# Side-chain edits in a nanobody against a DUF2249 domain-containing protein

The target, a DUF2249 domain-containing protein: MASHRSVVDRTDAPTDRQRTVLDVRSLGPPEPLQRTLETLAELPDEDVLVQRNDRAPQFLYPKLEDRGYVYETVETDDEVVTVVWRA

The starting nanobody, numbered sequentially along its chain: DVQLVESGGGLVQPGGSLRLSCAASGFLSSDDFMGWFRQAPGKEREFIGAIMLRDGNAFYAVSVKGRFTISRDNSKNTLYLQMNSLRPEDTAVYYCAALVFDEESFKLSLYWGQGTLVTVSS

A model of the two together, with the target as the first chain:
Amino acid sequence: MASHRSVVDRTDAPTDRQRTVLDVRSLGPPEPLQRTLETLAELPDEDVLVQRNDRAPQFLYPKLEDRGYVYETVETDDEVVTVVWRA
Amino acid sequence: DVQLVESGGGLVQPGGSLRLSCAASGFLSSDDFMGWFRQAPGKEREFIGAIMLRDGNAFYAVSVKGRFTISRDNSKNTLYLQMNSLRPEDTAVYYCAALVFDEESFKLSLYWGQGTLVTVSS
Repeated sequence: MASHRSVVDRTDAPTDRQRTVLDVRSLGPPEPLQRTLETLAELPDEDVLVQRNDRAPQFLYPKLEDRGYVYETVETDDEVVTVVWRA
Repeated sequence: DVQLVESGGGLVQPGGSLRLSCAASGFLSSDDFMGWFRQAPGKEREFIGAIMLRDGNAFYAVSVKGRFTISRDNSKNTLYLQMNSLRPEDTAVYYCAALVFDEESFKLSLYWGQGTLVTVSS
């Protein structure tokens, strides 16, 4: 089963840090972007954000890059998972 | 503050076309988005599409993809929604929105226009 936890292990994200999971699959735009940015504002630098989405969050990527985050998006049959962390 | 004024709504037959305009005033930066939403009677407001001001990349809801196009006239600070192949289910009040991002608070603020009515009926 390709759960969001197993998807994170397939990324370069650190495995020894706290994870905050944000599920935005039931939200319509612009709520996924808004909720993700709000979560990042409160996220400790050492923690990992795991966003579960129904599509790749294309408007999020420039905001992550501007702020020095590292991220990977993995598409599965059931969902699109974006993992965000600091190097 | 951002102020938005929509225009161009009206009555149109199924299969027809209509172009909506949204004049924006106030502070918008390259980090902001502009977009369109609609609300049919008795339904929740539905996202149609948005454009990032930095590069003009647009994103559309599945229900309108291929029929609607968002464009912007940077010289006039005006957002357009070109609607083609209109259907009765496109009948709604259409709202322009500005999604203003505050870098320091990481908050996204929404500003709305008053709406313009589009009726698709034979």

Every structure and binding outcome here comes from computational prediction rather than measurement.

1. What does R54→K/E103→L do to the starting nanobody? Prediction: the pair is expected to hurt. At the start, binder R54 in CDR2 forms a salt bridge with target D66, and binder E103 in CDR3 forms another with target R67. Lysine keeps its position's charge and leucine does not, but the variant cannot be placed reliably on the target, and neither edit can be singled out. The starting design remains the current lead.

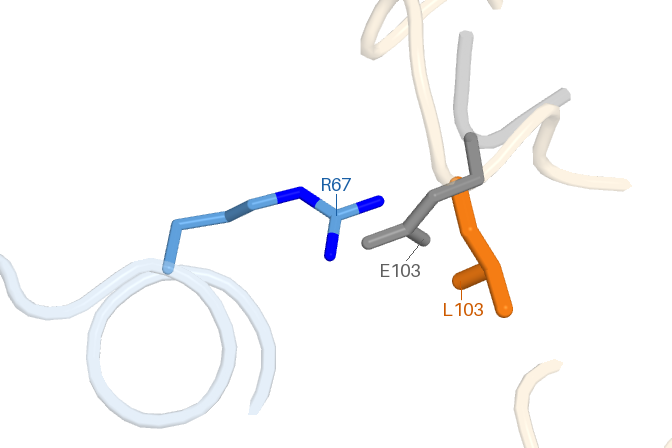
E103→L beside target R67, with the old side chain gray, the new one orange and the target blue. Each close-up shows one of several predicted models, with close polar atoms joined by dashes; the discussion ignores those that don't recur across predictions.

2. How does F33→L/F101→P fare? Prediction: the predicted effect is negative. Binder F33 in CDR1 rests against target L33, F59 and K63, while binder F101 in CDR3 meets target L37, K63 and R67. No dependable pose emerges after the edits. Leucine offers less surface and proline restricts the loop backbone, so either could plausibly disturb the fit.

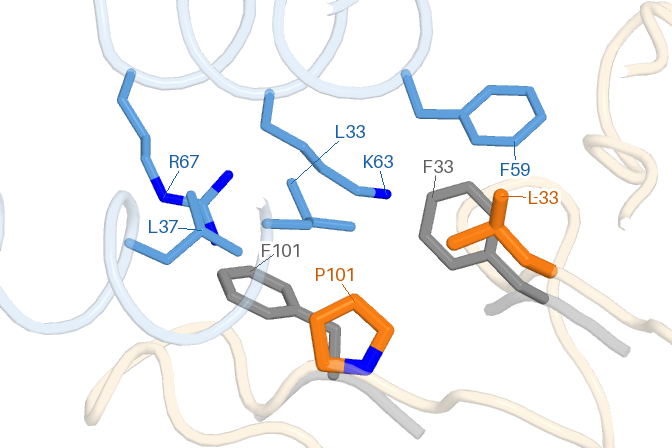
F33→L/F101→P with target L33, L37, F59, K63 and R67.

3. What comes of D31→T/F101→Y/F106→N? Prediction: binding is expected to stay about the same, so the current lead stands. Binder T31 in CDR1 keeps a backbone hydrogen bond to target K63, and binder Y101 still meets target L37 and R67. In CDR3, F106 had packed against target L37, L40, A41 and R67; asparagine instead makes hydrogen bonds to target Q34 and L37. These bonds, or removing a negative charge near target D66, may offset the lost packing.

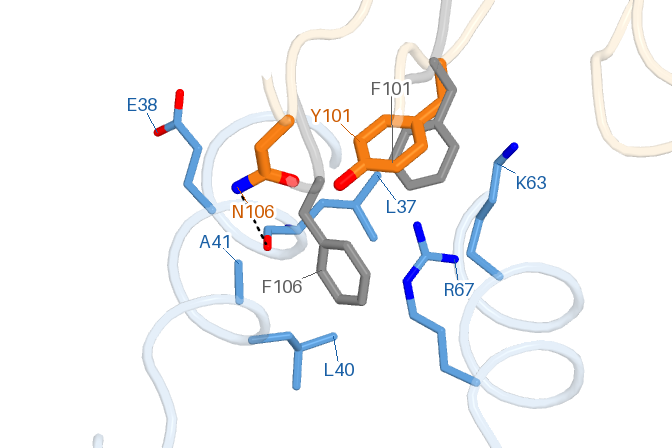
F101→Y/F106→N with target L37, L40, A41, K63 and R67.

4. What happens with E103→K/L110→V? Prediction: this variant is predicted to improve binding greatly and becomes the current lead. Binder position 103 trades its salt bridge with target R67 for a backbone hydrogen bond. Further along CDR3, L110 had packed against target P30, whereas valine only grazes P30 and Q34. Binder L108 also gains a backbone hydrogen bond to target Q34. The loop may be settling more favorably, though the contacts do not explain so large a gain or say which edit supplies it.

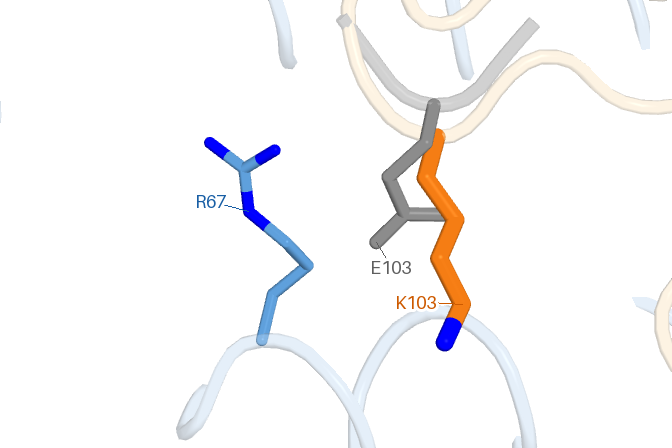
E103→K beside target R67.

5. Does M52→E/L99→F/K103→P change the picture? Prediction: the trio is expected to hurt. Binder M52 in CDR2 touches target F59 and P62, but glutamate reaches only F59. In CDR3, F99 meets target P30 as leucine did, while P103 loses the backbone hydrogen bond to target R67. Binder framework residue F37 also parts from target P29 and P30. A charge beside a nonpolar patch and a stiffer loop are both possible costs.

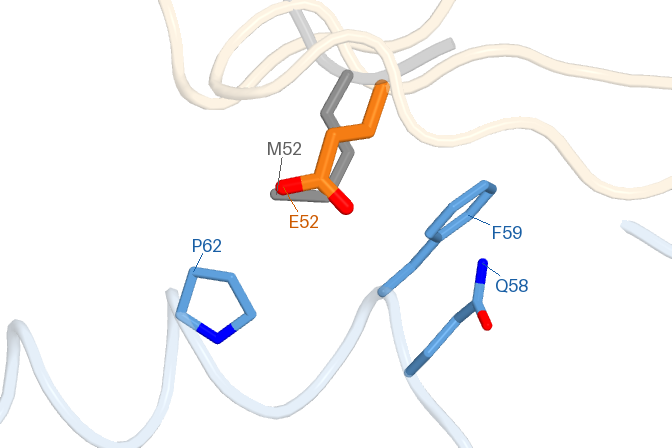
M52→E with target Q58, F59 and P62.

6. What about F101→W/F106→Y/L108→N, all in CDR3? Prediction: these edits are predicted to impair binding. Binder W101 keeps target L37 but loses K63. Binder Y106 adds hydrogen bonds while giving up target L40 and R67. Binder L108 had packed against target L33 and Q34; asparagine meets P30 and L33 and adds a hydrogen bond to Q34. The new polar contacts apparently fail to pay for the rearranged packing.

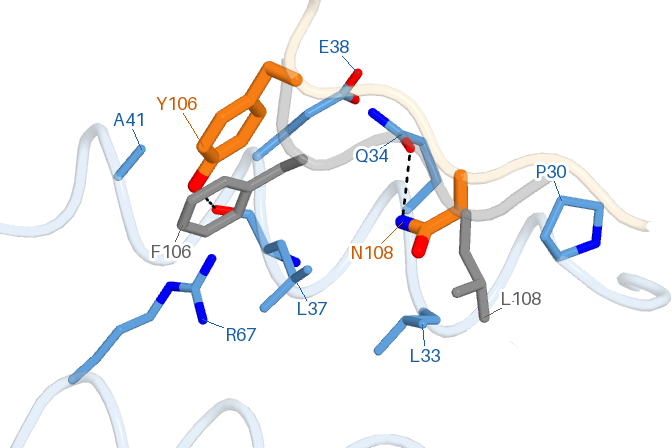
F106→Y/L108→N with target L33, Q34, L37, A41 and R67, the old binder overlaid on the new pose.

7. Where does F59→S/F106→D/L108→T land? Prediction: its predicted effect is negative. Serine at binder position 59, in CDR2, still touches the target's own F59. Binder D106 forms a salt bridge with target R67 but abandons L37, L40 and A41, and binder T108 hydrogen-bonds to target Q34 without leucine's packing. Uncovering this largely nonpolar helix face may cost more than the polar pairings return.

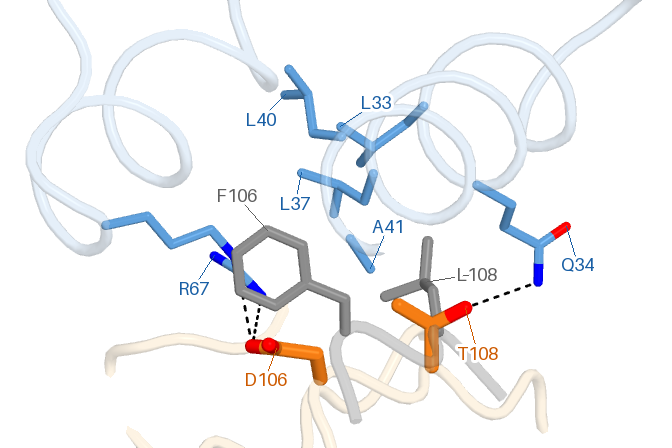
F106→D/L108→T with target L33, Q34, L37, L40, A41 and R67.

8. What does F33→E do alone? Prediction: the expected effect is neutral, and the edit is not kept. In CDR1, glutamate preserves the contact with target F59, loses target L33 and replaces packing against target K63 with a salt bridge. The charge pair seems roughly to compensate for the missing ring.

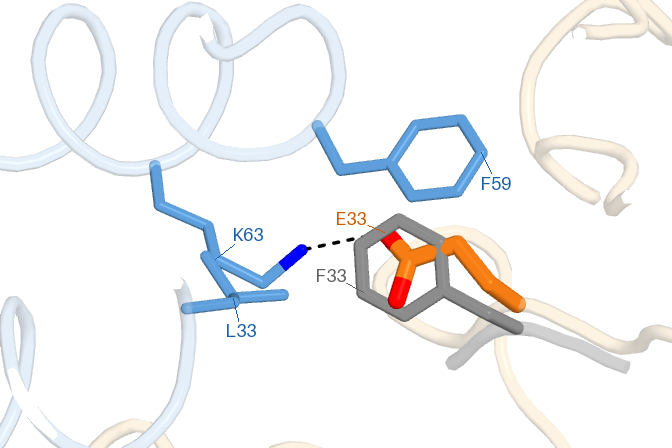
F33→E with target L33, F59 and K63.

9. And what does F33→D do alone? Prediction: it is expected to help, and it joins the current lead. Like glutamate, aspartate gives up target L33, touches target F59 and pairs with target K63. Elsewhere, binder F106 gains target Y69 and binder V110 gains target P30, while binder D31 loses its backbone hydrogen bond to target K63. Since both acids make the same local contacts, the shorter one may let the rest of the interface sit more snugly.

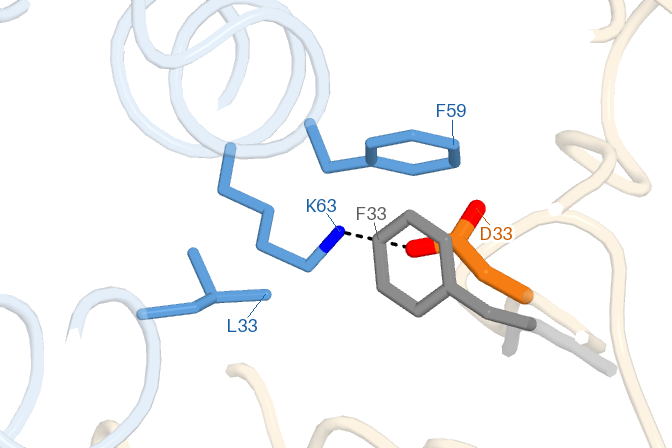
F33→D with target L33, F59 and K63.

10. How does R54→K/F101→Q/F106→L compare? Prediction: it is predicted to impair binding severely. Binder K54 loses arginine's salt bridge with target D66. Binder Q101 swaps packing against target L37 and K63 for a hydrogen bond to R67. Binder L106 retains only R67 from a target patch that also included L37, L40, A41 and Y69. The pose shifts, and a new salt bridge from binder K107 to target E42 appears insufficient to cover these losses.

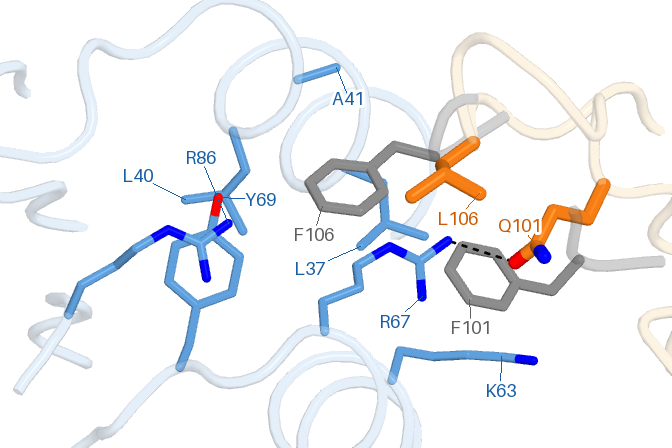
F101→Q/F106→L with target L37, L40, A41, K63, R67 and Y69.

11. What follows from F101→W/L108→E? Prediction: the predicted effect is strongly negative. In the current lead, both binder residues touch target L37, and L108 also lies against target L33 and Q34. The variant has no trustworthy pose, so its contacts are unknown. Burying a charge beside leucines could be costly, although the bulkier tryptophan may contribute too.

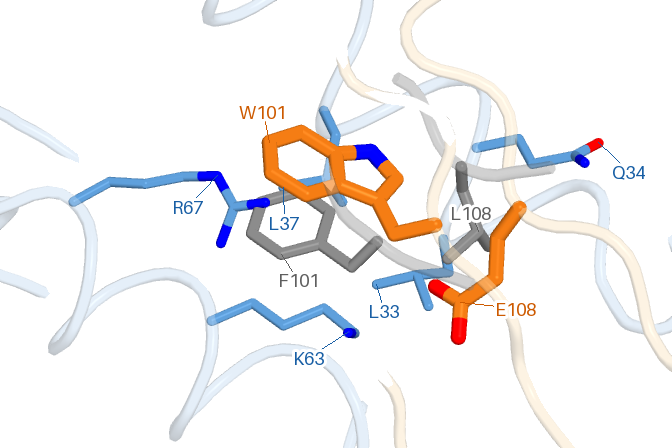
F101→W/L108→E with target L33, Q34, L37, K63 and R67.

12. What is the effect of M52→N/R54→K in CDR2? Prediction: the pair is expected to hurt. Methionine had packed against target F59 and P62, which asparagine hardly reaches. Lysine preserves the salt bridge to target D66 but loses arginine's contact with P62. With the charge pair intact, thinner packing is the likelier explanation.

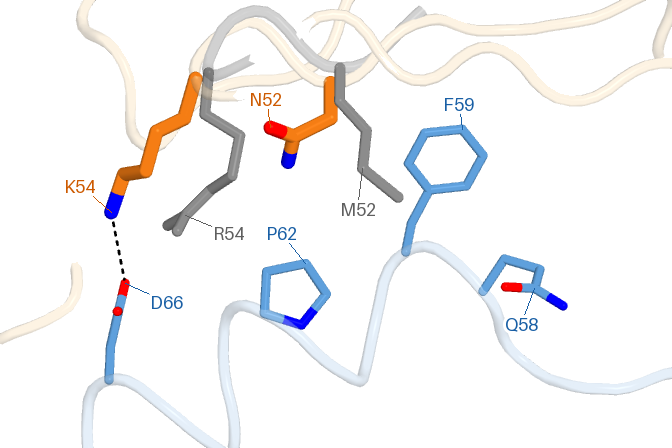
M52→N/R54→K with target Q58, F59, P62 and D66.

13. How does D33→E/F106→Q turn out? Prediction: a large loss of binding is predicted. Binder D33 pairs with target K63, while binder F106 spans target L37, L40, A41, R67 and Y69. The variant's placement is too uncertain to read new contacts. Glutamate already trails aspartate in variants 8 and 9, and exchanging the ring for a polar amide probably adds to the cost.

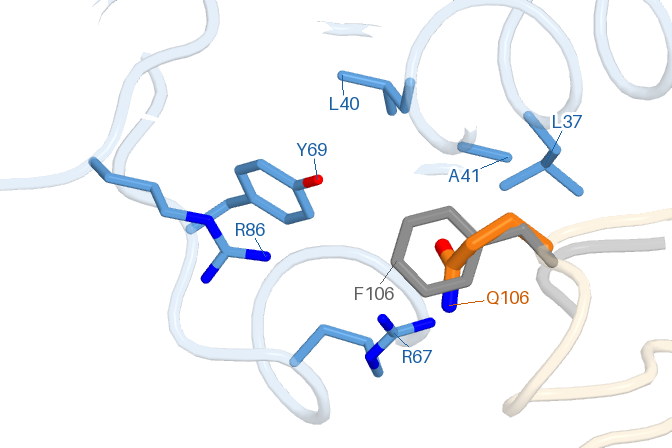
F106→Q with target L37, L40, A41, R67 and Y69, the variant overlaid on the earlier design's pose.

14. What happens with F101→A? Prediction: little change in binding is expected, and the current lead keeps F101. Alanine loses target L37 but still touches K63. Meanwhile, binder D31 gains a backbone hydrogen bond to target K63 and a salt bridge with R67, and binder D102 replaces K103 in bonding to R67 through the backbone. The ring looks dispensable, perhaps because other residues compensate.

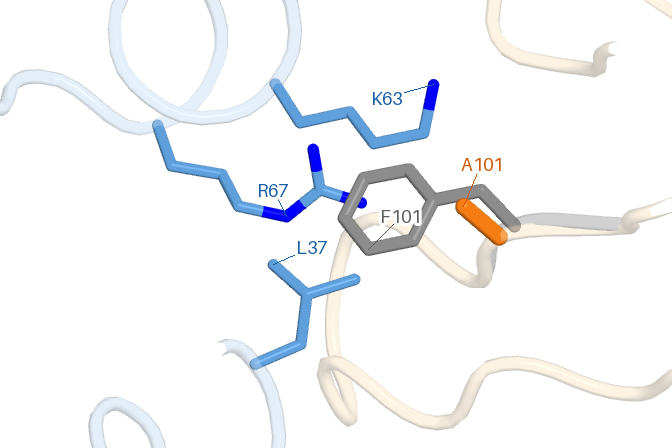
F101→A with target L37, K63 and R67.

15. Where does D33→Y/L99→D leave the design? Prediction: these edits are expected to hurt badly. Tyrosine cannot reproduce binder D33's salt bridge with target K63, and aspartate puts a charge where binder L99 rested against target P30. Either mismatch could matter, but without a credible pose both remain inferences.

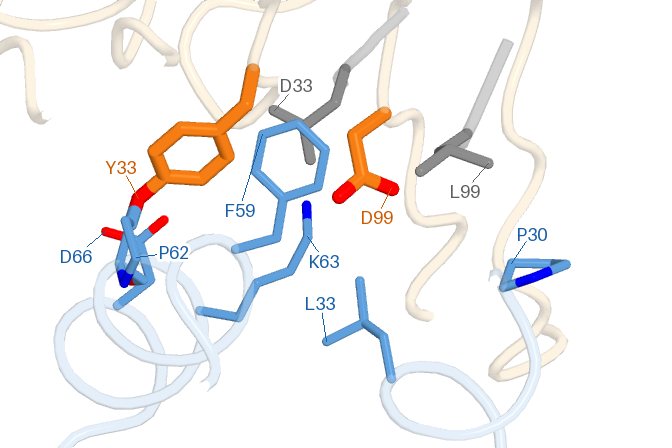
D33→Y/L99→D with target P30, L33, F59, P62, K63 and D66.

16. What comes of F59→W/S105→K/L108→V? Prediction: the predicted effect is positive, and all three edits enter the current lead. Binder W59 offers a larger ring to the same target residues, Q58 and F59. In CDR3, K105 stays peripheral, as serine was, just brushing target A41 and R67. Binder V108 keeps leucine's contacts with target L33, Q34 and L37 and adds K63. Better nonpolar fit may explain the gain, though no edit is tested separately.

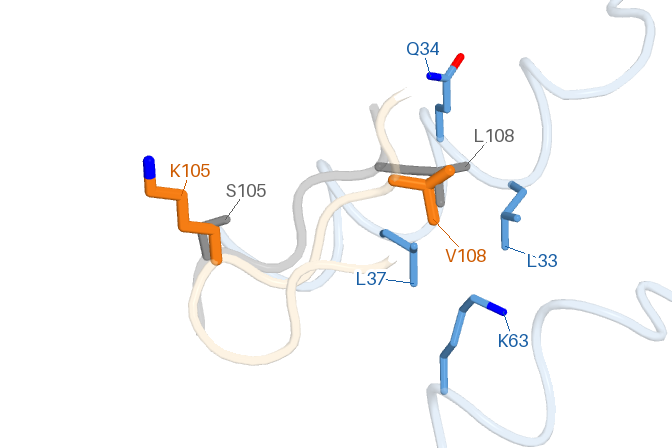
S105→K/L108→V with target L33, Q34, L37 and K63.

17. How does I51→M fare? Prediction: binding is predicted to be essentially unchanged, so the edit is left out. Isoleucine and methionine at this CDR2 position both make only glancing contact with target F59, which probably leaves the swap little to influence.

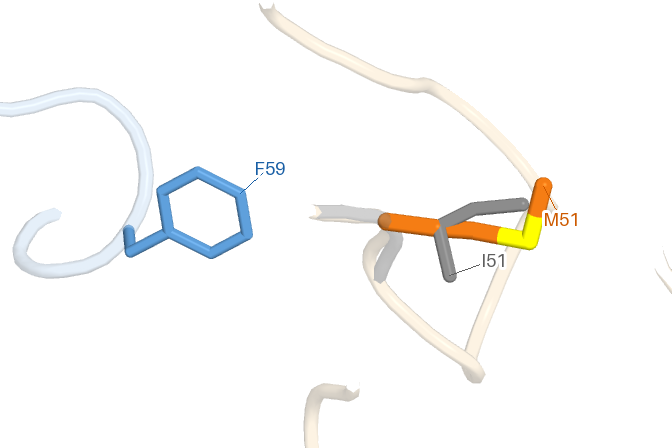
I51→M beside target F59.

The best design overall is variant 16, which carries F33→D/F59→W/E103→K/S105→K/L108→V/L110→V. Its interface is modelled with confidence, and it is predicted to bind far better than the start.

Its sequence: DVQLVESGGGLVQPGGSLRLSCAASGFLSSDDDMGWFRQAPGKEREFIGAIMLRDGNAWYAVSVKGRFTISRDNSKNTLYLQMNSLRPEDTAVYYCAALVFDKEKFKVSVYWGQGTLVTVSS

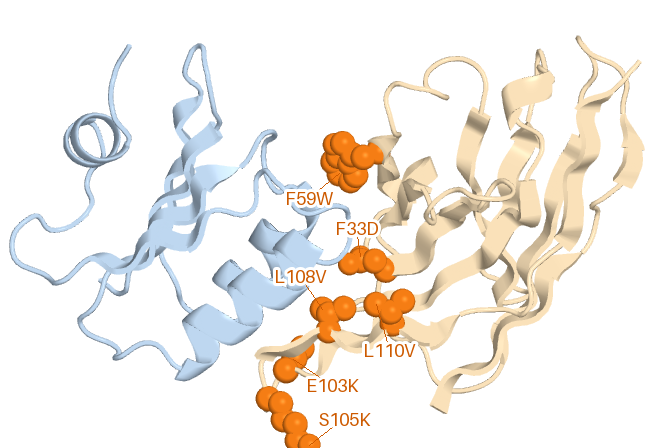
The final complex, with the target pale blue, the binder pale orange and side chains that differ from the start as orange spheres.

Against this target, the predictions favor broad nonpolar coverage with a well-placed acid. The clearest single preference is aspartate at binder position 33, facing target K63, where it outperforms both phenylalanine and glutamate. Along the target helices, the favored arrangement has binder F106 against target L37, L40, R67 and Y69, and a compact hydrophobic residue, binder V108, against target L33, Q34 and L37, with a backbone hydrogen bond to Q34.

In CDR2, the predictions favor long or aromatic side chains, with M52, R54 and W59 together covering target Q58, F59 and P62. Nonpolar binder residues F37, F47, L99 and V110 cover the target loop at P29 and P30. Binder K103 and V110 are strongly favored as a pair, while position 101 tolerates alanine and position 51 tolerates methionine.

The predictions disfavor variants with polar or acidic residues at binder positions 52 and 108, aspartate at 99 or lysine at 54, and most that replace F106, although the variant with asparagine there breaks even. These cautions all come from combined edits, so the individual blame is uncertain. They also suggest that an added salt bridge or hydrogen bond is no sure gain when it comes at the expense of packing.